Engineer: The target is small ribosomal subunit protein bS20 from Lactiplantibacillus plantarum: MPIIKSAIERVKTNNKANVRNTAQMSAMRTAVKKFEAAKTAGADNVDDLYLAATSAVDKAASKGLIKRNKAARDKSRMAARYAK

The starting nanobody, numbered sequentially along its chain, is: QVQLVESGGGLVQAGDSLRLACAASGITRPLSVMGWFRQAPGKEREYIARIQRILGPTYYADSVKGRYTISRDNAKNTAYLQMNSLKPEDTANYYCAADRGGRGGDSAESYAYWGQGTQVTVSS

Computed backbone of the complex, before any changes:
């Protein structure tokens, strides 16, 4: 029965990773949305939210949740938005 | 209240350089953007340059690109405008402008705080 036990352990490991990855992607998207909203509103905390969004994008890229080229495009778009 | 005080203006000859400073005081939250405008007699106020606090992106009006450099020292809450190769048409009252939020840009309406101005006169 070792094969059946190993399959159960692989399912548990995959599910835990999927839940963590989904939460990290959601956190990244939320941070980007907060920055965009703060910029549109002219909010006094826009710099803090810009740094948080940039950090979230970088973390997602370092964990392989998004490709390096996508992270670069997202940061370039945010930098252009931050300046306007 | 946030106050901006410009300094460094004066009378110079064409081809000379000047460095303007804008010191901010009364800061309770960092100024996300600091910039410079100028107004010559009988003309509309003209956007010159701005610099953002985070990583320091800079933007320049075409009329001064390549001749002026904006910088900031965030520890001192001070922005600087290095003006090189000055021309008589650069003669104007130079105003520092700033905002806490993301309302920067090249429109005067985007800036909540303004200095009193410093006069730069460039003679032939």
């Amino acid at each position: 029965m070792p094969i059946i036990k190993s399959a159960i352990e692989r399912v548990k490991t995959n599910n835990k990773a999927n839940v963590r990855n989904t939460a990290q992607m959601s956190a990244m998207r939320t941070a980007v949305k907060k920055f965009e909203a703060a910029k549109t509103a002219g909010a006094d905390n826009v710099d803090d939210l810009y740094l948080a969004a940039t950090s979230a994008v970088d973390k997602a890229a370092s964990k392989g949740l998004i490709k390096r080229n996508k992270a670069a495009r997202d940061k370039s778009r945010m930098a252009a938005r931050y300046a306007k | 209240q946030v106050q901006l005080v410009e300094s460094g203006g004066g009378l110079v000859q064409a081809g000379d350089s000047l460095r303007l400073a804008c010191a901010a005081s009364g800061i309770t939250r960092p100024l996300s953007v600091m910039g410079w405008f100028r107004q010559a007699p009988g003309k509309e106020r003209e956007y010159i340059a701005r610099i953002q606090r985070i990583l320091g992106p800079t933007y320049y009006a075409d009329s001064v690109k390549g001749r002026y450099t904006i910088s900031r020292d965030n520890a001192k809450n001070t922005a600087y405008l290095q003006m090189n190769s000055l021309k008589p048409e650069d003669t104007a009252n130079y105003y520092c402008a700033a905002d806490r939020g993301g309302r920067g840009g090249d429109s005067a309406e985007s800036y909540a705080y303004w200095g009193q101005g410093t006069q730069v006169t460039v003679s032939s």

Analyst: Nothing here comes from an assay; the structures and all effects on binding are a model's predictions.

Engineer: With R100→N in the nanobody's CDR3, is binding tightened or loosened?

Analyst: Loosened, by the look of the prediction. R100 lies against the target's D44 and forms a salt bridge with it. Asparagine keeps the contact but has no charge to pair with the aspartate, which probably explains the loss. The starting sequence remains the best design so far.

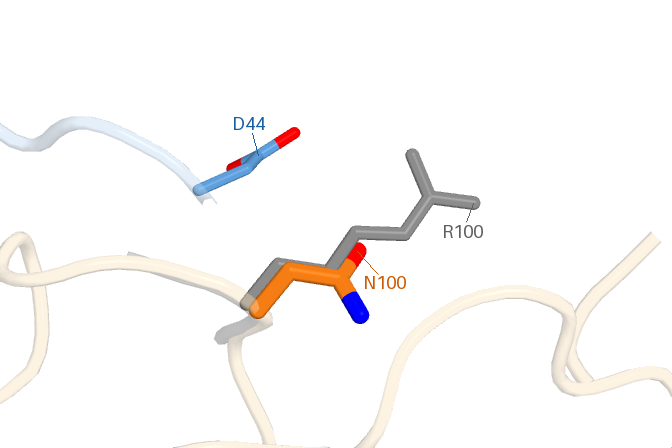
R100→N beside the target's D44, with the old side chain in gray, the new one in orange and target residues in blue. Here and below, any dashes link polar atoms that lie close in one sampled model; a bond that most other predictions lack is treated as absent in the text.

Engineer: Hypothetically, would G101→E/G102→F make the binder worse or better?

Analyst: Much worse, as modelled, with no reliable binding position. In CDR3, G101 grazes the target's G42, A43, D44 and V46, while G102's backbone hydrogen-bonds to the target's K39. Glutamate could repel D44 and phenylalanine could crowd the loop, but their effects can't be separated.

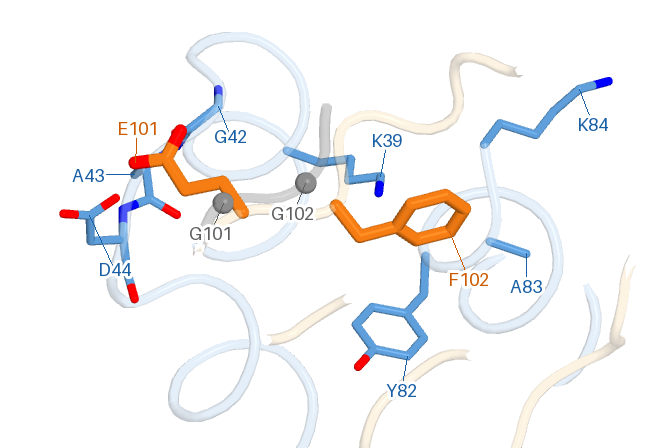
G101→E/G102→F laid onto the earlier design's pose, near the target's K39, G42 to D44 and Y82 to K84.

Engineer: Is R100→L/G104→F predicted to gain affinity?

Analyst: No, predicted affinity falls. Leucine still touches the target's D44 but loses the salt bridge. G104 only brushes the target's K84, whereas phenylalanine rests against Y82, A83 and K84. Meanwhile, the binder's Q52 and Y59 lose contact with A83, and R53 loses its backbone hydrogen bond to Y82. The new ring may be displacing CDR2, trading old contacts for new.

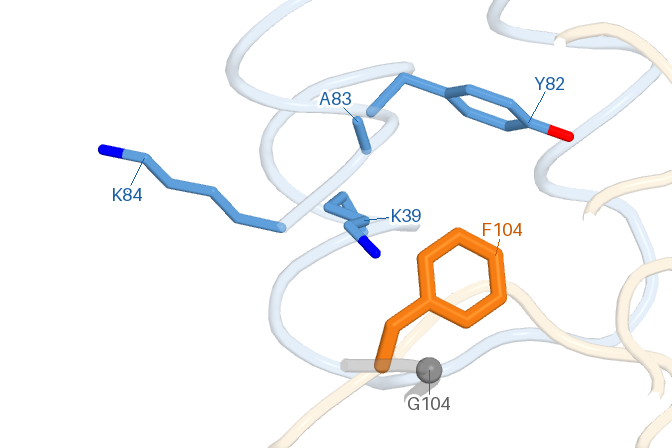
G104→F with the target's K39, Y82, A83 and K84.

Engineer: Does Y59→W/G102→K tighten or loosen binding?

Analyst: It loosens predicted binding sharply, and the complex becomes too uncertain to read. Y59 in CDR2 rests on the target's A83, where tryptophan would need more room. Lysine at 102 would bring bulk and a like charge toward the target's K39. Either could be responsible.

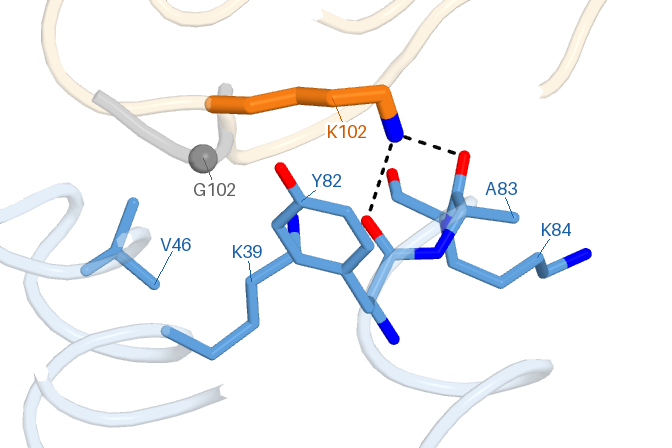
G102→K with the target's K39, V46 and Y82 to K84.

Engineer: Would Q52→K in CDR2 make it a worse binder or a better one?

Analyst: Better, the model says. Like glutamine, lysine lies along the target's Y82 and A83 and hydrogen-bonds to the Y82 backbone. The binder's P57 also gains contact with A83, and its R103 with the target's A41. A charged amine may suit the backbone oxygens at this helix end, enough to offset sitting near the target's positive K39. This becomes the best design so far, and Q52→K carries forward.

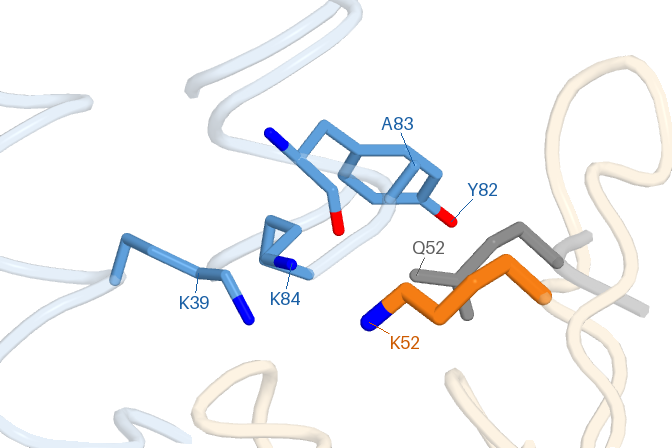
Q52→K with the target's K39, Y82, A83 and K84.

Engineer: Does R29→G/R53→K bring a gain in affinity?

Analyst: No, it lowers computed affinity. In CDR1, R29 touches the target's D44 and N45, hydrogen-bonds to the D44 backbone and forms a salt bridge with D48. Glycine gives all that up. In CDR2, lysine preserves R53's contact and salt bridge with the target's D47.

The binder's G102 gains backbone hydrogen bonds to G42 and A43, and P57 reaches Y82, while R103 leaves A41. Losing R29 looks the likelier cost, though neither change is isolated.

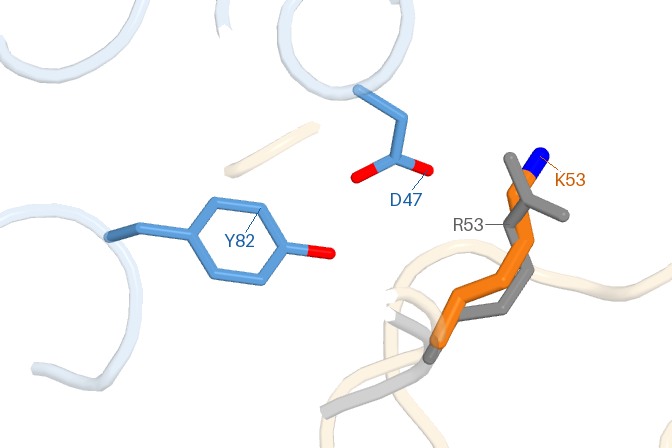
R53→K with the target's D47 and Y82.

Engineer: With R53→K/G101→S, is binding tighter or looser?

Analyst: Far looser in the prediction, which finds no dependable arrangement for the pair. Lysine at 53 can still pair with the target's D47, as the previous design shows, so suspicion falls on the serine. G101 skims the target's loop around A43, where a backbone shape that favors glycine may be needed.

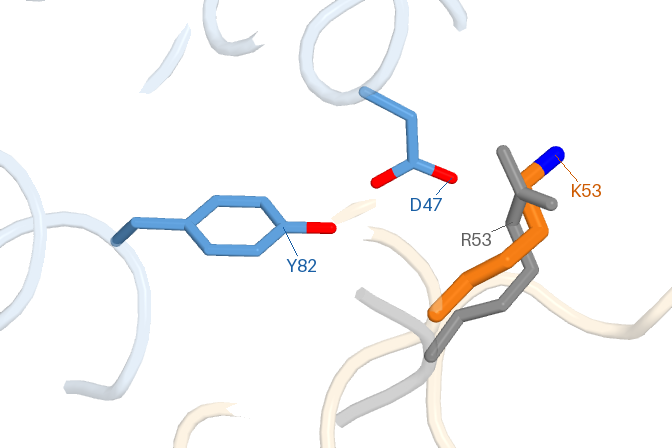
R53→K beside the target's D47 and Y82.

Engineer: Would I54→V/G101→S be worse or better?

Analyst: Much worse, by the model's estimate. In CDR2, valine keeps I54's contacts with the target's D47, Y50, L51 and Y82, including the backbone hydrogen bond to Y82. Serine still grazes G42 to D44 but no longer V46.

Elsewhere, the binder's R100 leaves D44, R103 leaves A41 and Y59 leaves A83. R29 gains a salt bridge to D44, and L55 and P57 reach Y50 and Y82 respectively, evidently without compensating. Both designs with S101 fare badly, though each carries another change.

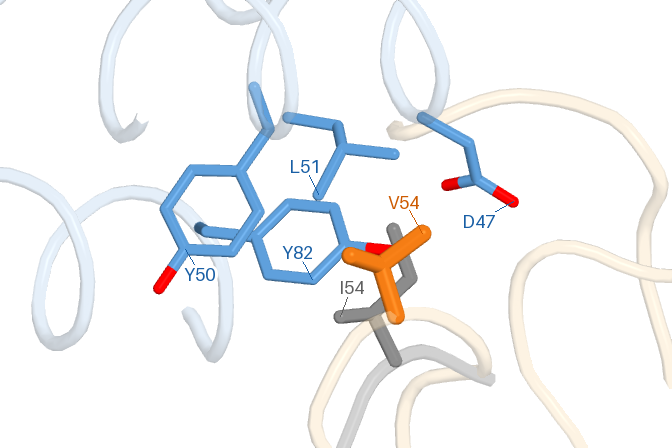
I54→V among the target's D47, Y50, L51 and Y82.

Engineer: Is G101→F/R103→N an affinity-raising pair?

Analyst: No, modelled affinity drops steeply, and the binder has no trustworthy placement. R103 in CDR3 lies against the target's A41 and G42, with its backbone hydrogen-bonded to K39. Asparagine has less reach, and phenylalanine puts a large ring where G101 skims the same target loop. Crowding is plausible, but the shorter side chain could contribute.

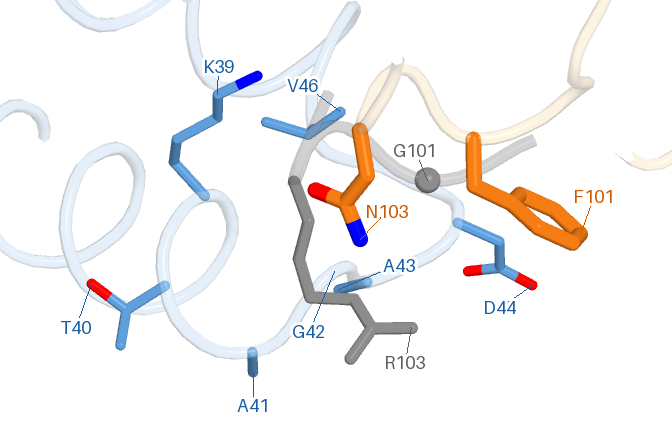
G101→F/R103→N along the target's K39 to D44 and V46.

Engineer: Does R53→N/G104→Y tighten the interaction or loosen it?

Analyst: It loosens it greatly in the model, leaving the binding position unresolved. Asparagine can't reproduce R53's salt bridge to the target's D47. Tyrosine adds bulk where G104 lightly touches the target's K39 and K84. Phenylalanine at 104 still allows a defined complex, so the lost charge may matter more, though the designs differ in other ways.

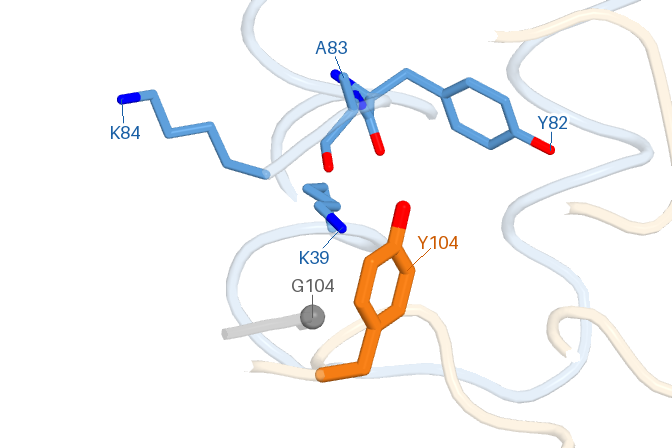
G104→Y with the target's K39 and Y82 to K84.

Engineer: Would I54→V on its own be worse or better?

Analyst: Worse, as predicted. Valine touches the same target residues, D47, Y50, L51 and Y82, and keeps the backbone hydrogen bond. The binder's P57 gains Y82, but R100 loses D44, and R103 loses A41 and G42. With one carbon fewer, valine may fill this largely hydrophobic patch less well and shift how the binder sits. The loss is milder than with I54→V/G101→S, which suggests that serine adds its own penalty.

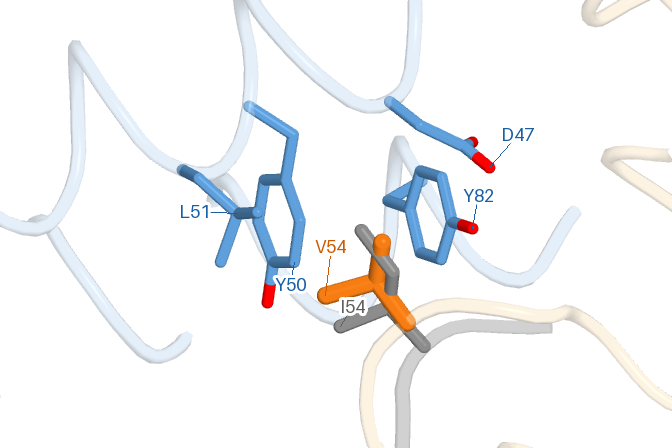
I54→V against the target's D47, Y50, L51 and Y82.

Engineer: Does L31→F/G105→L gain affinity?

Analyst: Yes, predicted affinity improves. L31 in CDR1 makes no lasting contact with the target, and phenylalanine just brushes D47. In CDR3, G105 has a backbone hydrogen bond to the target's K84, whereas leucine has no consistent contact. The binder's Y59 also leaves A83.

The contacts don't explain the gain. The larger side chains might steady the binder's own loops, but neither can be credited individually. Both join Q52→K in the best design so far.

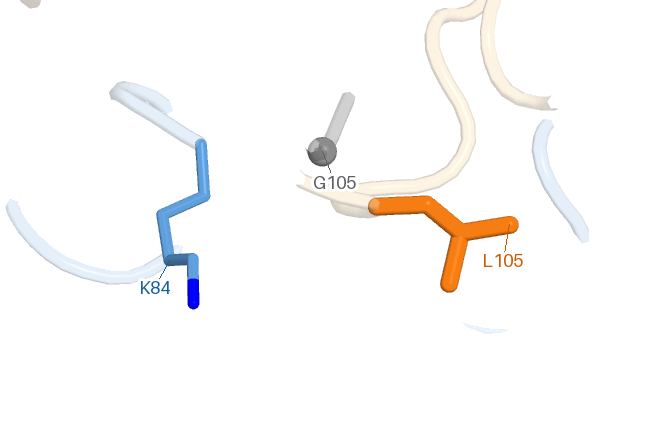
G105→L near the target's K84.

Engineer: With S32→D/G102→A, is binding tightened or loosened?

Analyst: Loosened considerably, by the look of the model, with no clear docking position. S32 in CDR1 hydrogen-bonds to the target's D47, so aspartate would set one negative charge against another. Alanine adds only a methyl at 102, but even that could disturb the backbone that bonds to the target's K39.

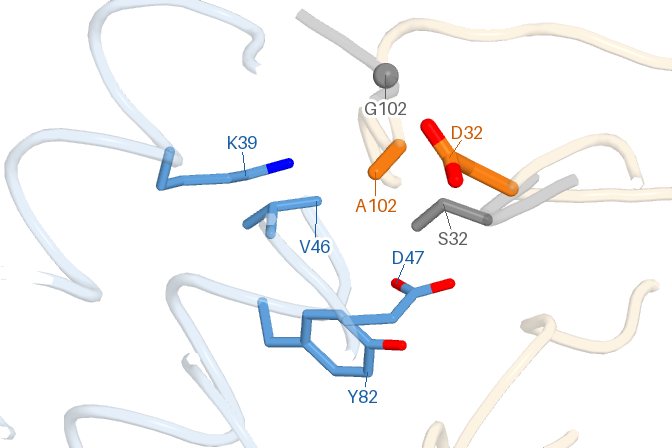
S32→D/G102→A with the target's K39, V46, D47 and Y82.

Engineer: Hypothetically, is K52→V worse or better?

Analyst: Much worse, according to the prediction. Both residues touch the target's Y82 and A83, so the contacts alone don't account for it. Valine is short, branched and nonpolar, whereas glutamine and lysine offer a long chain with a polar tip. I infer that this helix end prefers reach and polarity, with lysine the best of the three.

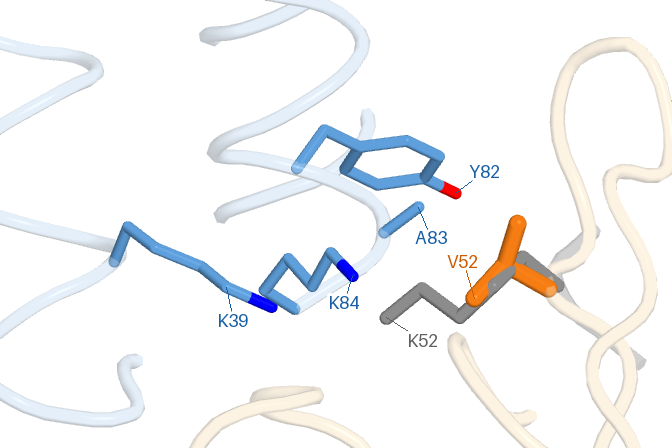
K52→V with the target's K39, Y82, A83 and K84.

Engineer: Is R53→I/I54→F a gain-of-affinity pair?

Analyst: No, it greatly reduces computed affinity, and no convincing complex emerges. Isoleucine at 53 can't form the salt bridge to the target's D47. Phenylalanine at 54 stays hydrophobic, but its broad ring may not fit among the target's Y50, L51 and Y82. The blame could lie with either.

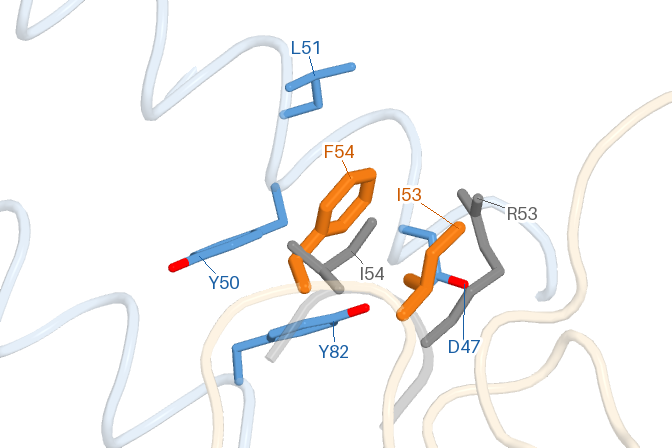
R53→I/I54→F with the target's D47, Y50, L51 and Y82.

Engineer: Does R53→V/G102→K tighten or loosen binding?

Analyst: It loosens modelled binding severely, and the binder's placement is uncertain. Valine removes the positive partner of the target's D47, and lysine again replaces the glycine bonded to the target's K39. Adding a positive charge in CDR3 evidently doesn't make up for removing one from CDR2.

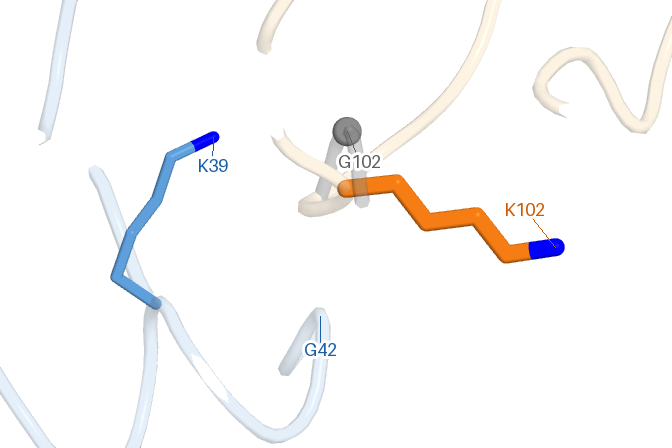
G102→K laid onto the earlier design's pose, beside the target's K39 and G42.

Engineer: Would S32→A/I54→T make the binder worse or better?

Analyst: Far worse in the model, which can't settle on a bound arrangement. Alanine lacks the hydroxyl that S32 offers the target's D47. Threonine is smaller and more polar than I54, probably a poor match for the target's Y50, L51 and Y82. Both changes affect the same patch, and their shares are unknown.

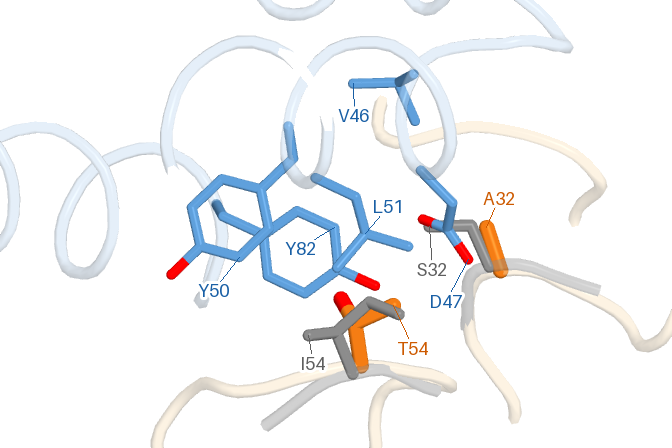
S32→A/I54→T laid onto the earlier design's pose, with the target's V46, D47, Y50, L51 and Y82.

Engineer: Is S32→Y a gain-of-affinity substitution?

Analyst: No, expected affinity falls a long way, with no credible binding position. This single change implicates position 32 directly. Tyrosine has a hydroxyl too, but at the far end of a large ring. The hydrogen bond to the target's D47 probably needs a donor on a short side chain.

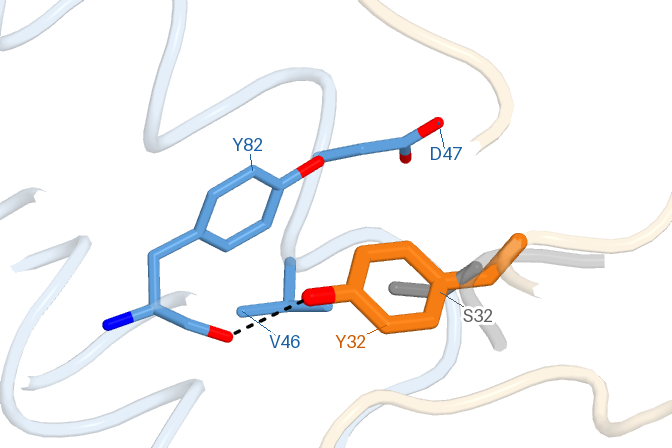
S32→Y with the target's V46, D47 and Y82.

Engineer: With R53→I/G102→L, is binding tighter or looser?

Analyst: Much looser, the prediction says, and the complex is again ill-defined. The salt bridge from R53 to the target's D47 becomes impossible, and leucine adds bulk where G102's backbone meets the target's K39. Greasier side chains seem ill suited to these polar contacts, though the pairing hides which matters more.

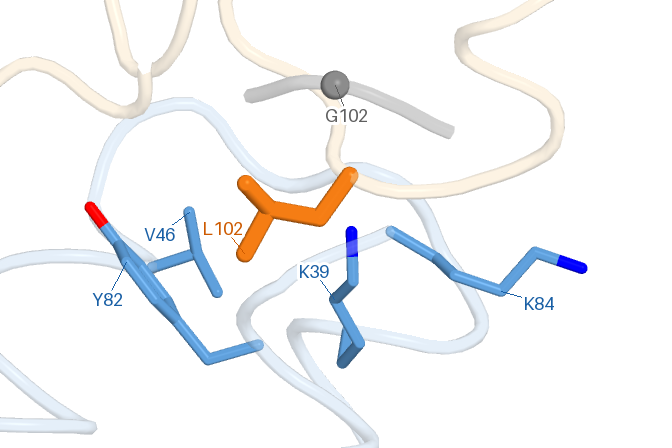
G102→L laid onto the earlier design's pose, with the target's K39, V46, Y82 and K84.

Engineer: Which design comes out best overall?

Analyst: The one carrying L31→F/Q52→K/G105→L. It is predicted to bind far better than the starting nanobody, with moderate confidence in its interface. Its sequence is: QVQLVESGGGLVQAGDSLRLACAASGITRPFSVMGWFRQAPGKEREYIARIKRILGPTYYADSVKGRYTISRDNAKNTAYLQMNSLKPEDTANYYCAADRGGRGLDSAESYAYWGQGTQVTVSS

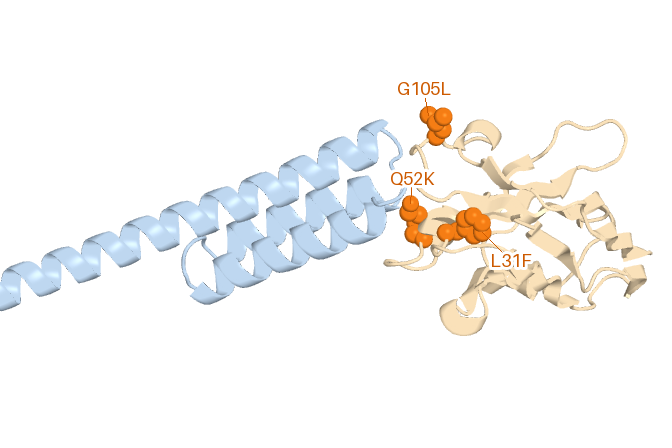
The whole final complex, with the target in pale blue, the binder in pale orange and side chains that differ from the start as orange spheres.

Engineer: What does this target want from a binder?

Analyst: The predictions favor a binder that meets the target's D47 with a small hydrogen-bond donor, S32, and a positive side chain, R53. Next door, the target's Y50, L51 and Y82 suit isoleucine at 54, where even valine costs something. At the helix end, lysine at 52 is favored against Y82 and A83, while the binder's R50 hydrogen-bonds to the A83 backbone. Arginines at 29 and 100 appear useful around the target's D44 and N45.

They also favor glycines at 101 and 102, close to the target's K39 and the loop after it. Every design replacing either fares much worse, although each includes a second change. F31 and L105 help as a pair, with little direct contact.

The changes to avoid, on these predictions, are bulk or negative charge at 32, a short nonpolar residue at 52, loss of positive charge at 53 or 100, and probably aromatic rings at 104.